Researcher: The target is a bacterial P63C domain-containing protein: MRQQVINNEREKDELQQILRKYISEELLPWQKRFPDIFYKELFRLNGWDYTVKGIQKRPGVVGTWTNKLIYEQLPKGVLEELRNNIPKSESGNSTARYHQLLTDDIGSPHLTAQINQIVTLFQLSDNMKEMWNNFQKLKLRQSGQLDLPFSFDSKGHTKEN

The starting design is a 73-residue minibinder: MSKKERREIAREILEGEKKALEEELKKLLKILVDPEKEEYTKEEVREAYKRALEVIKNINFTNLILDIIKEEE

In silico complex, binder last:
């Protein structure tokens, strides 16, 4: 029992280290904002094993979904603020004050909101095709049609190249 | 994890996120109502306005997802 718990924590840490490689460079400083359940649910929706081997098989597709659902959904100004909000700079006092007022830590509330919204859509879906259809439907009510670089198989899982 | 369990976790996440977005909106509105109190520049006020619009958009989207959960009940 104790050894099983310890081994599960080591595997989770190892998975998180590998998954960091699939976050775009623009979001890498905020990598701690990506909870384990984000990737676990992404894998469930596609029928993929959430293990070191399973993650290593899918470097391109995991990264592309992460970019599509998180990075591409952020306003351009928010991404620029994320890049500039990492260190507190003495030369940027007004900028530091502005960034601190917009967030209580280094991260952006927009990034946190986007990640949480996507996690909940994952949780409300049974497969990746259904998740995308729900996301697209809600985004059309807000802003307009989205482009997708993926297709789905008969089980609703993402087809891999 | 069951479909019911996933739905309950989703509700908790969404309600927490809605509160966080409302807190952020309150901070931004303080800048917009009285920018000279803390000597915010014109550019800082403009960025606060743009960000407030995006926060409102995120609150709206969070509510749309919550509506899915309510419809399934």
């Amino acid at each position: 029992m104790r050894q099983q718990v310890i081994n599960n924590e080591r595997e989770k840490d190892e998975l998180q280290q590998i998954l960091r490689k699939y976050i775009s460079e623009e979001l890498l400083p905020w990598q701690k904002r990506f909870p384990d359940i984000f990737y676990k649910e992404l894998f469930r929706l596609n029928g993929w094993d959430y293990t070191v081997k399973g993650i290593q098989k899918r470097p391109g597709v995991v990264g592309t979904w992460t970019n599509k659902l998180i990075y591409e959904q952020l306003p351009k100004g928010v991404l620029e603020e994320l890049r500039n909000n990492i260190p507190k700079s003495e030369s940027g006092n007004s900028t530091a004050r502005y960034h601190q007022l917009l967030t209580d830590d280094i991260g952006s509330p927009h990034l946190t909101a986007q990640i949480n919204q996507i996690v909940t859509l994952f949780q409300l879906s049974d497969n990746m095709k259904e998740m995308w259809n729900n996301f697209q439907k809600l985004k059309l009510r807000q802003s307009g049609q989205l482009d997708l670089p993926f297709s789905f198989d008969s089980k609703g899982h993402t087809k891999e190249n | 994890m069951s479909k019911k369990e996933r739905r309950e976790i989703a509700r908790e996440i969404l309600e927490g996120e809605k509160k966080a977005l409302e807190e952020e909106l309150k901070k931004l509105l303080k800048i917009l109502v009285d920018p000279e109190k803390e000597e915010y520049t014109k550019e800082e006020v403009r960025e606060a306005y743009k960000r407030a619009l995006e926060v409102i958009k995120n609150i709206n989207f969070t509510n749309l997802i919550l509506d899915i959960i309510k419809e399934e009940e």

How does it sit?

Modeller: Every structure and outcome here is a computed view of the interface, not a laboratory measurement. Two binder helices lie against a mostly helical site. On the first, A10, I13 and L14 gather around target T120, E17 hydrogen-bonds to target N116, and K3 and R6 form salt bridges with target D126. On the second, F61 nestles among target L121, F135 and L138, while N58 and T62 hydrogen-bond to target Q117.

Researcher: Binder E44, on the second helix, only grazes target R97 and Y98. Does E44K make this a weaker binder?

Modeller: Not weaker; it is predicted to be stronger, in fact, and becomes the running best. The pose shifts, and K44 has no steady partner. Removing a negative charge may suit the new placement, but the contacts don't explain the gain.

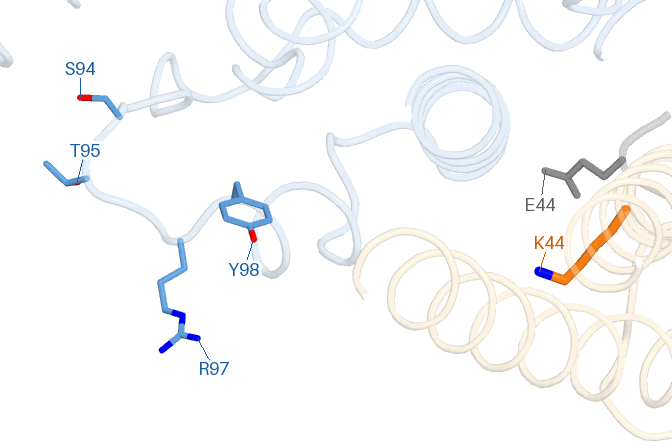
E44K is shown near target R97 and Y98, with the old side chain gray, the new one orange and target residues blue. Here and below, any dashes link polar atoms that lie close in one sampled model; a bond that most other predictions lack is treated as absent in the text.

Researcher: In that running best, first-helix I13 rests against target L102, N116 and T120. Does I13Q hurt binding?

Modeller: Yes, it hurts predicted binding badly, so I13 stays. The mutant cannot be placed reliably on the target. Glutamine probably pays a price for bringing a polar amide into a spot that isoleucine covers with hydrocarbon.

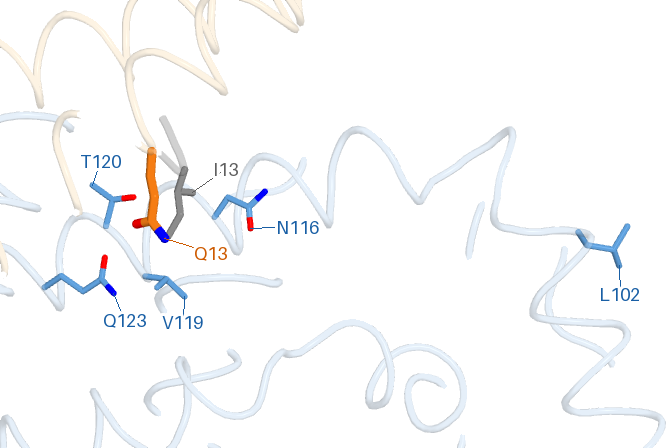
I13Q is shown with target L102, N116 and T120.

Researcher: Binder E47, on the second helix, has no lasting contact with the target. Would the design bind better or worse after E47K?

Modeller: Far worse, according to the prediction, so it is dropped. K47 finds no partner either, although binder E24 now meets target P109. The contacts leave this loss unexplained.

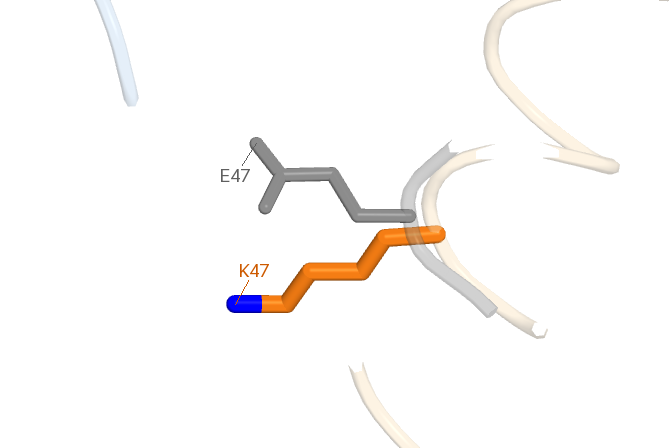
E47K is shown with no target residue close enough to draw.

Researcher: First-helix L14 touches target T120, while second-helix E54 lies against target P75 and hydrogen-bonds to H110. Rate L14N with E54Q: helps, hurts, or neutral?

Modeller: Hurts, by a large predicted margin, and neither is kept. No dependable pose emerges. Asparagine may spoil a hydrophobic contact, and glutamine may be a poorer partner for the histidine than a carboxylate, but their effects can't be separated.

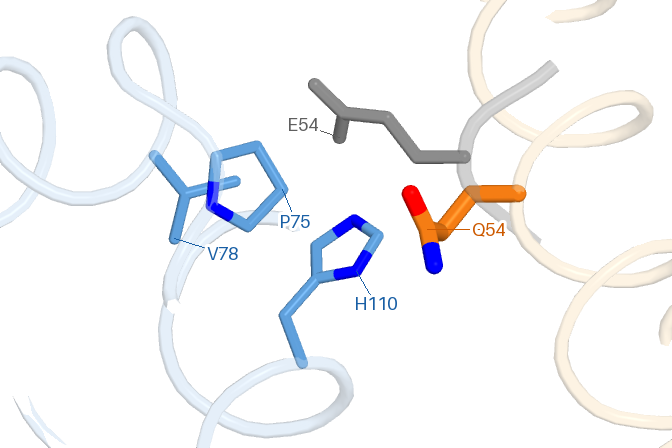
E54Q is shown with target P75, V78 and H110.

Researcher: First-helix R6 pairs with target D126, hydrogen-bonds to the backbone of Q123 and sits by the like-charged R44. Binder I13 covers target L102, N116 and T120. Do R6E and I13L together weaken binding?

Modeller: Yes, the mutant is predicted to be much weaker and is set aside. Its placement is uncertain. Glutamate might suit target R44, but it would face a like charge at D126, and leucine reshapes a packing contact. Either mutation could be responsible.

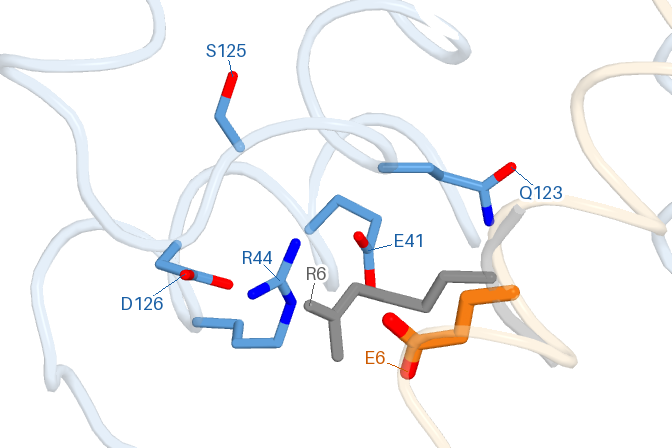
R6E is laid onto the earlier design's pose, near target R44, Q123 and D126.

Researcher: Binder I9 touches target Q123, one turn from where I13 meets target L102, N116 and T120. Does I9L with I13L hurt?

Modeller: Yes, computed binding falls sharply, and both isoleucines remain. There is no trustworthy pose. Leucine is just as large but branches farther from the backbone, so shape seems to matter at one or both positions.

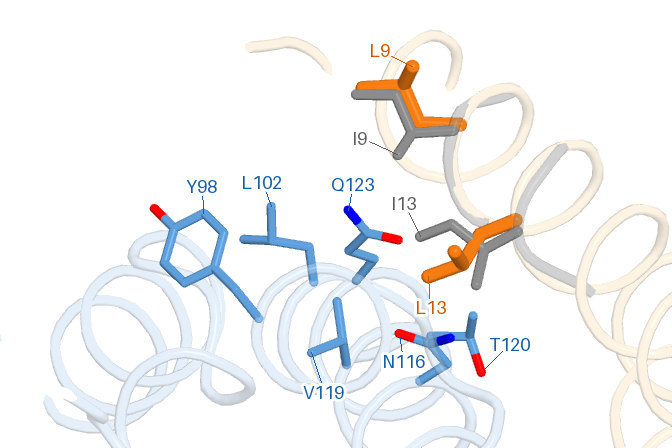
I9L and I13L are shown with target L102, N116, T120 and Q123.

Researcher: First-helix E5 has no steady partner, and second-helix I69 leans on target L124. Would binding be better or worse after E5Y with I69Y?

Modeller: Much worse, as modelled, so the running best stands. The mutant has no convincing placement. A bulky tyrosine may not fit beside target L124, though E5Y could contribute too.

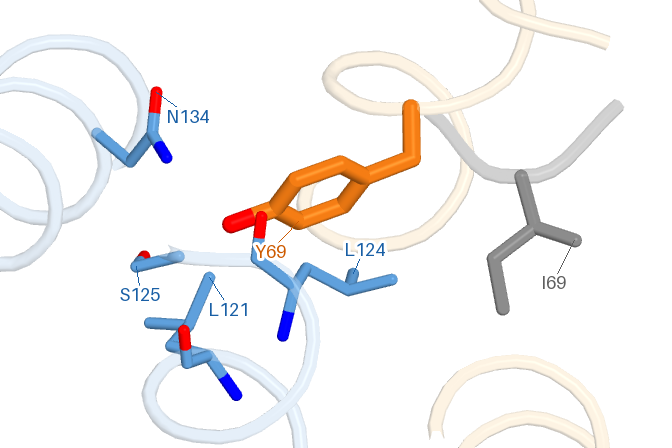
I69Y is laid onto the earlier design's pose, near target L121, L124 and N134.

Researcher: K3, early in the binder's first helix, makes a salt bridge with target D126. Does K3D help, hurt, or make no difference?

Modeller: It hurts predicted binding severely, and K3 stays. The pose becomes unreliable. The likely reason is that aspartate turns attraction to target D126 into repulsion.

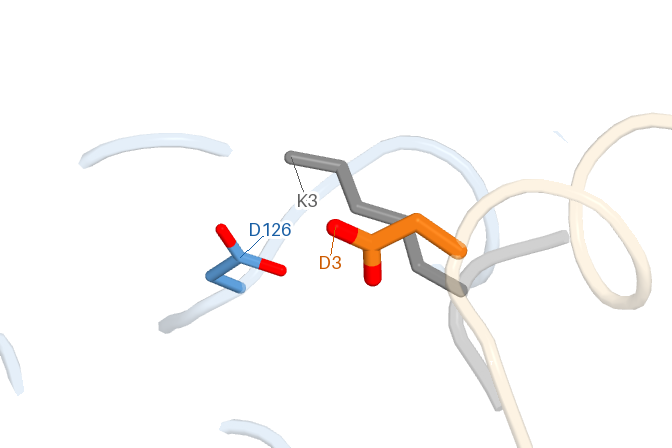
K3D is laid onto the earlier design's pose, beside target D126.

Researcher: First-helix E17 touches target A113 and hydrogen-bonds to N116. Second-helix F61 sits among target Q117, L121, F135, L138 and K139. Is the binder weaker with E17D and F61A?

Modeller: Yes, far weaker in the prediction, and both are discarded. No clear binding arrangement remains. Alanine presumably leaves the ring's hydrophobic seat empty, but the shorter acid may also cost a good deal.

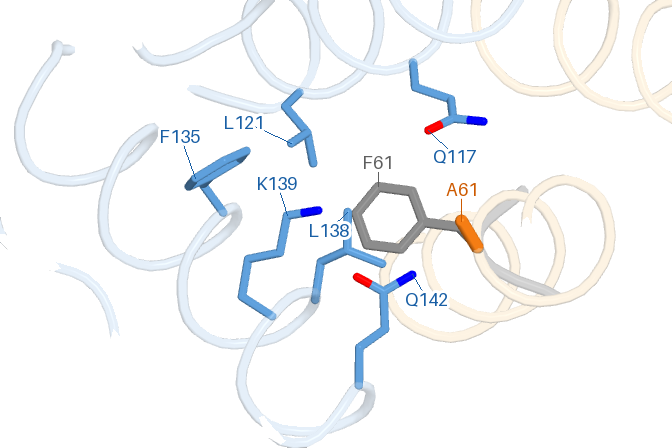
F61A is shown with target Q117, L121, F135 and L138.

Researcher: First-helix L21 just brushes target A113, and second-helix R51 makes glancing contact with target E81 and H110. Does L21V with R51Q hurt binding?

Modeller: Yes, modelled binding suffers greatly, so neither carries forward. Neither new side chain holds a steady contact. Both may be too short to reach as before, though such light contacts hardly explain so large a loss.

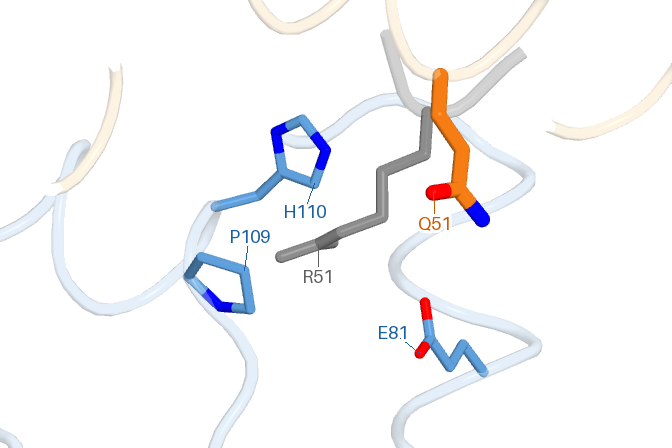
R51Q is shown with target E81, P109 and H110.

Researcher: Binder E12, on the first helix, lies against target H99. Better or worse after E12S?

Modeller: Worse, the prediction says, so E12 is retained. Serine keeps no lasting contact with the target, probably because it cannot span the gap to the histidine.

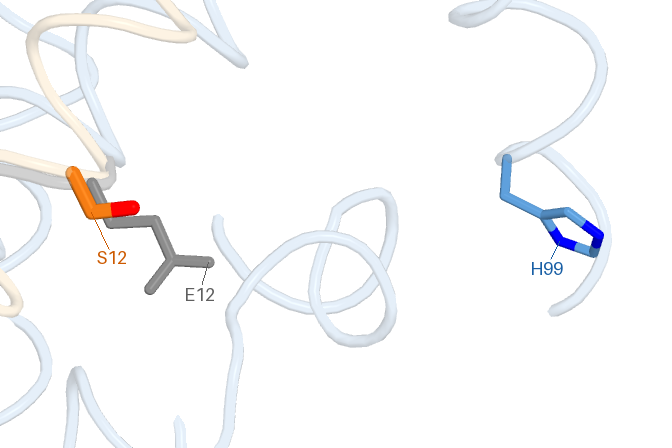
E12S is shown beside target H99.

Researcher: How would you rate E17D alone, given that binder E17 meets target A113 and hydrogen-bonds to N116?

Modeller: It is predicted to hurt a great deal and isn't kept. D17 still hydrogen-bonds to target N116 and rests against it, but no longer meets A113. With one methylene fewer, it may make that bond only in a less favorable geometry.

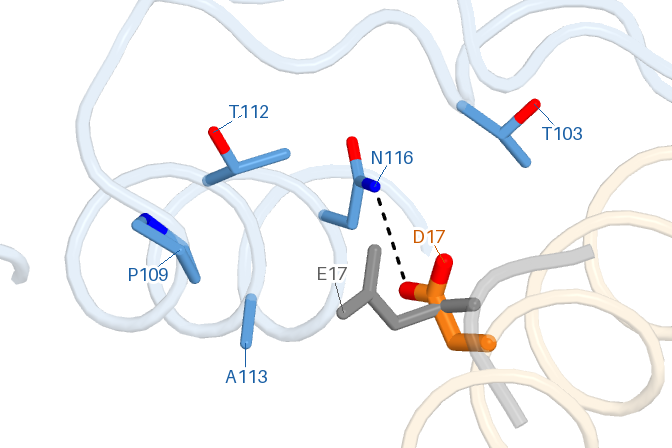
E17D is shown with target T112, A113 and N116.

Researcher: First-helix E24 has no stable target contact, and binder R51 skims target E81 and H110. Might E24Y with R51N make a weaker binder?

Modeller: No, a stronger one is predicted, and both join E44K in the running best. Y24 lies against target P109, while N51 touches target I106 and hydrogen-bonds to H110. Meanwhile, binder E54 loses its packing against H110, and binder E47 comes near the like-charged target E81. Aromatic rings often sit well on proline, and a short amide can suit histidine, so either mutation could supply the gain.

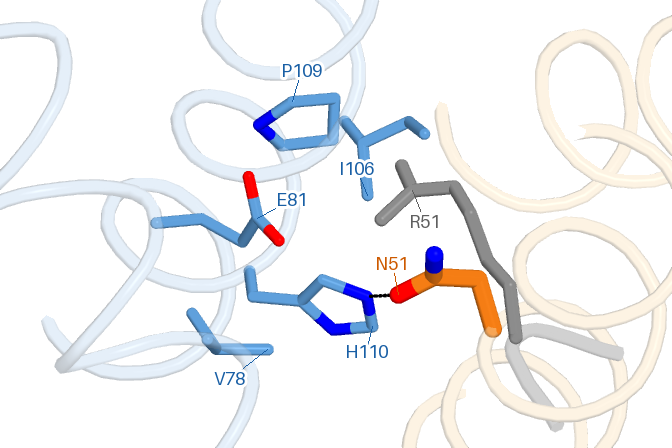
R51N is shown with target E81, I106 and H110.

Researcher: In this running best, binder E17 still touches target A113 and hydrogen-bonds to N116. Does E17D hurt here?

Modeller: Yes, expected binding again drops steeply, and E17 stays. D17 touches both A113 and N116 and keeps the hydrogen bond, so lost contacts don't explain it. The two results suggest that glutamate's extra reach matters in itself.

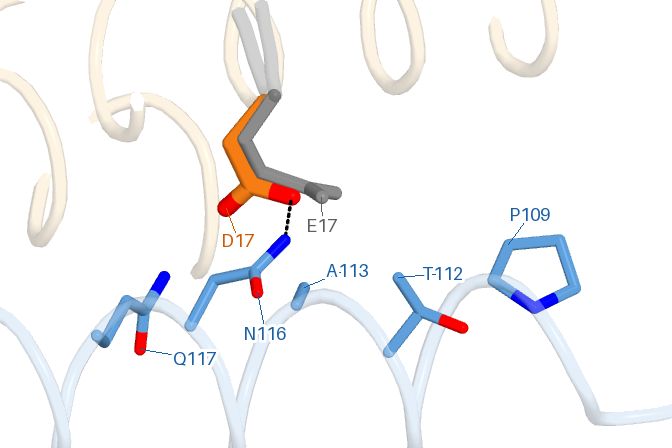
E17D is shown with target A113, N116 and Q117.

Researcher: Second-helix V55 scarcely reaches target H110. Would the binder do better or worse after V55A?

Modeller: Better, by the prediction, and V55A enters the running best. A55 also only brushes H110, but binder E54 regains its packing against that histidine. The smaller side chain may let its neighbors settle, and alanine also favors a helix more than valine does.

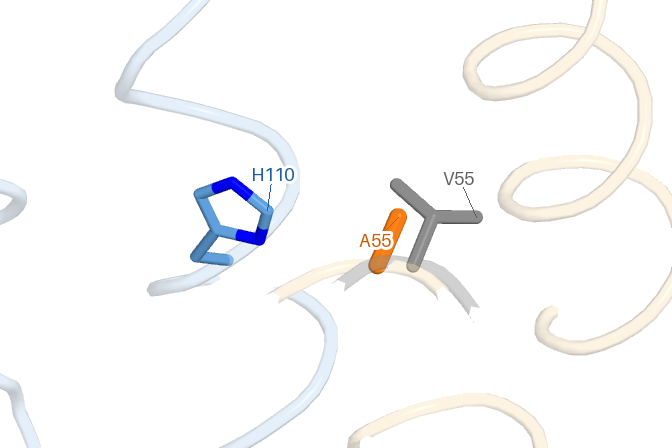
V55A is shown beside target H110.

Researcher: Binder I69, late in the second helix, rests on target L124. Rate I69V: helps, hurts, or neutral?

Modeller: Hurts, with a large computed loss, so I69 remains. V69 only grazes target L124 and N134, and the pose moves. Binder K3 loses its salt bridge to target D126, whose new partner is the backbone of binder M1. Binder R6 leaves target R44 and pairs with E130, and binder I9 meets target L124. Isoleucine's extra carbon may help hold the binder in register, and the new contacts apparently don't compensate.

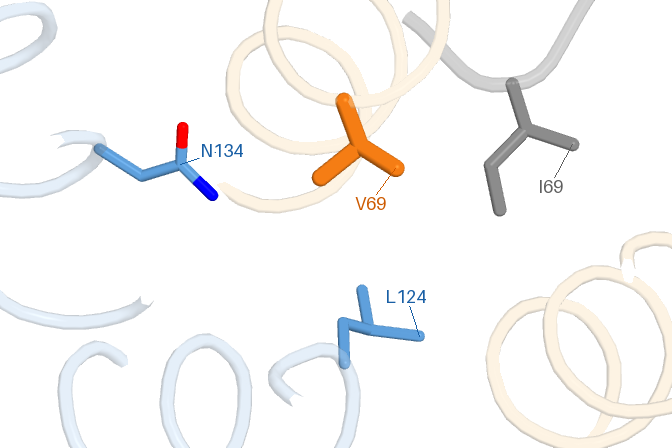
I69V is shown near target L124 and N134, with the old binder laid onto the new pose.

Researcher: On the first helix, A10 is tucked against target T120, Q123 and L124, and Y24 against target P109 and H110. Do A10I and Y24E weaken the binder?

Modeller: Yes, it is predicted to be far weaker, and neither is adopted. The mutant has no credible pose. Isoleucine may overfill alanine's space, while glutamate gives up the ring's contacts, but the share of each is unknown.

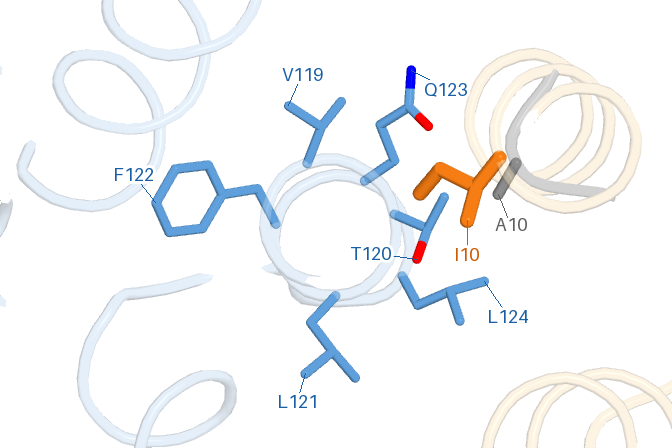
A10I is laid onto the earlier design's pose, near target T120, Q123 and L124.

Researcher: Which design comes out best overall?

Modeller: The one carrying E24Y, E44K, R51N and V55A: MSKKERREIAREILEGEKKALEEYLKKLLKILVDPEKEEYTKEKVREAYKNALEAIKNINFTNLILDIIKEEE

It is predicted to bind far better than the start, with a confidently modelled interface. Here binder K44 touches target L102, Y24 covers target P109 and H110, and N51 hydrogen-bonds to target E81 and H110.

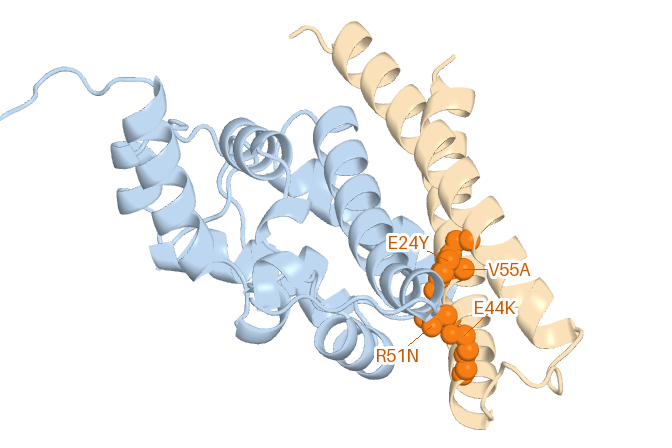
The whole final complex is shown with the target pale blue, the binder pale orange and the side chains that differ from the start as orange spheres.

Researcher: What does this target want from a binder?

Modeller: The predictions favor closely fitted hydrophobic side chains around target T120 and L124, especially isoleucine at binder positions 13 and 69. They also favor a positive charge at binder position 3 facing target D126, and glutamates at 17 and 12 reaching target N116 and H99. A small residue at binder position 10 and an aromatic ring at 61, beside target F135 and L138, look important too, though that evidence comes from paired mutations. Binder N58 and T62 hydrogen-bond to target Q117, but are untested.

Around target P109 and H110, the predictions favor binder Y24 and N51 as a pair, with a small alanine at 55. They prefer lysine to glutamate at binder position 44, but the reverse at 47. They argue against an acid facing target D126, a polar amide at binder position 13, and shortening binder E17 or I69 by even one carbon.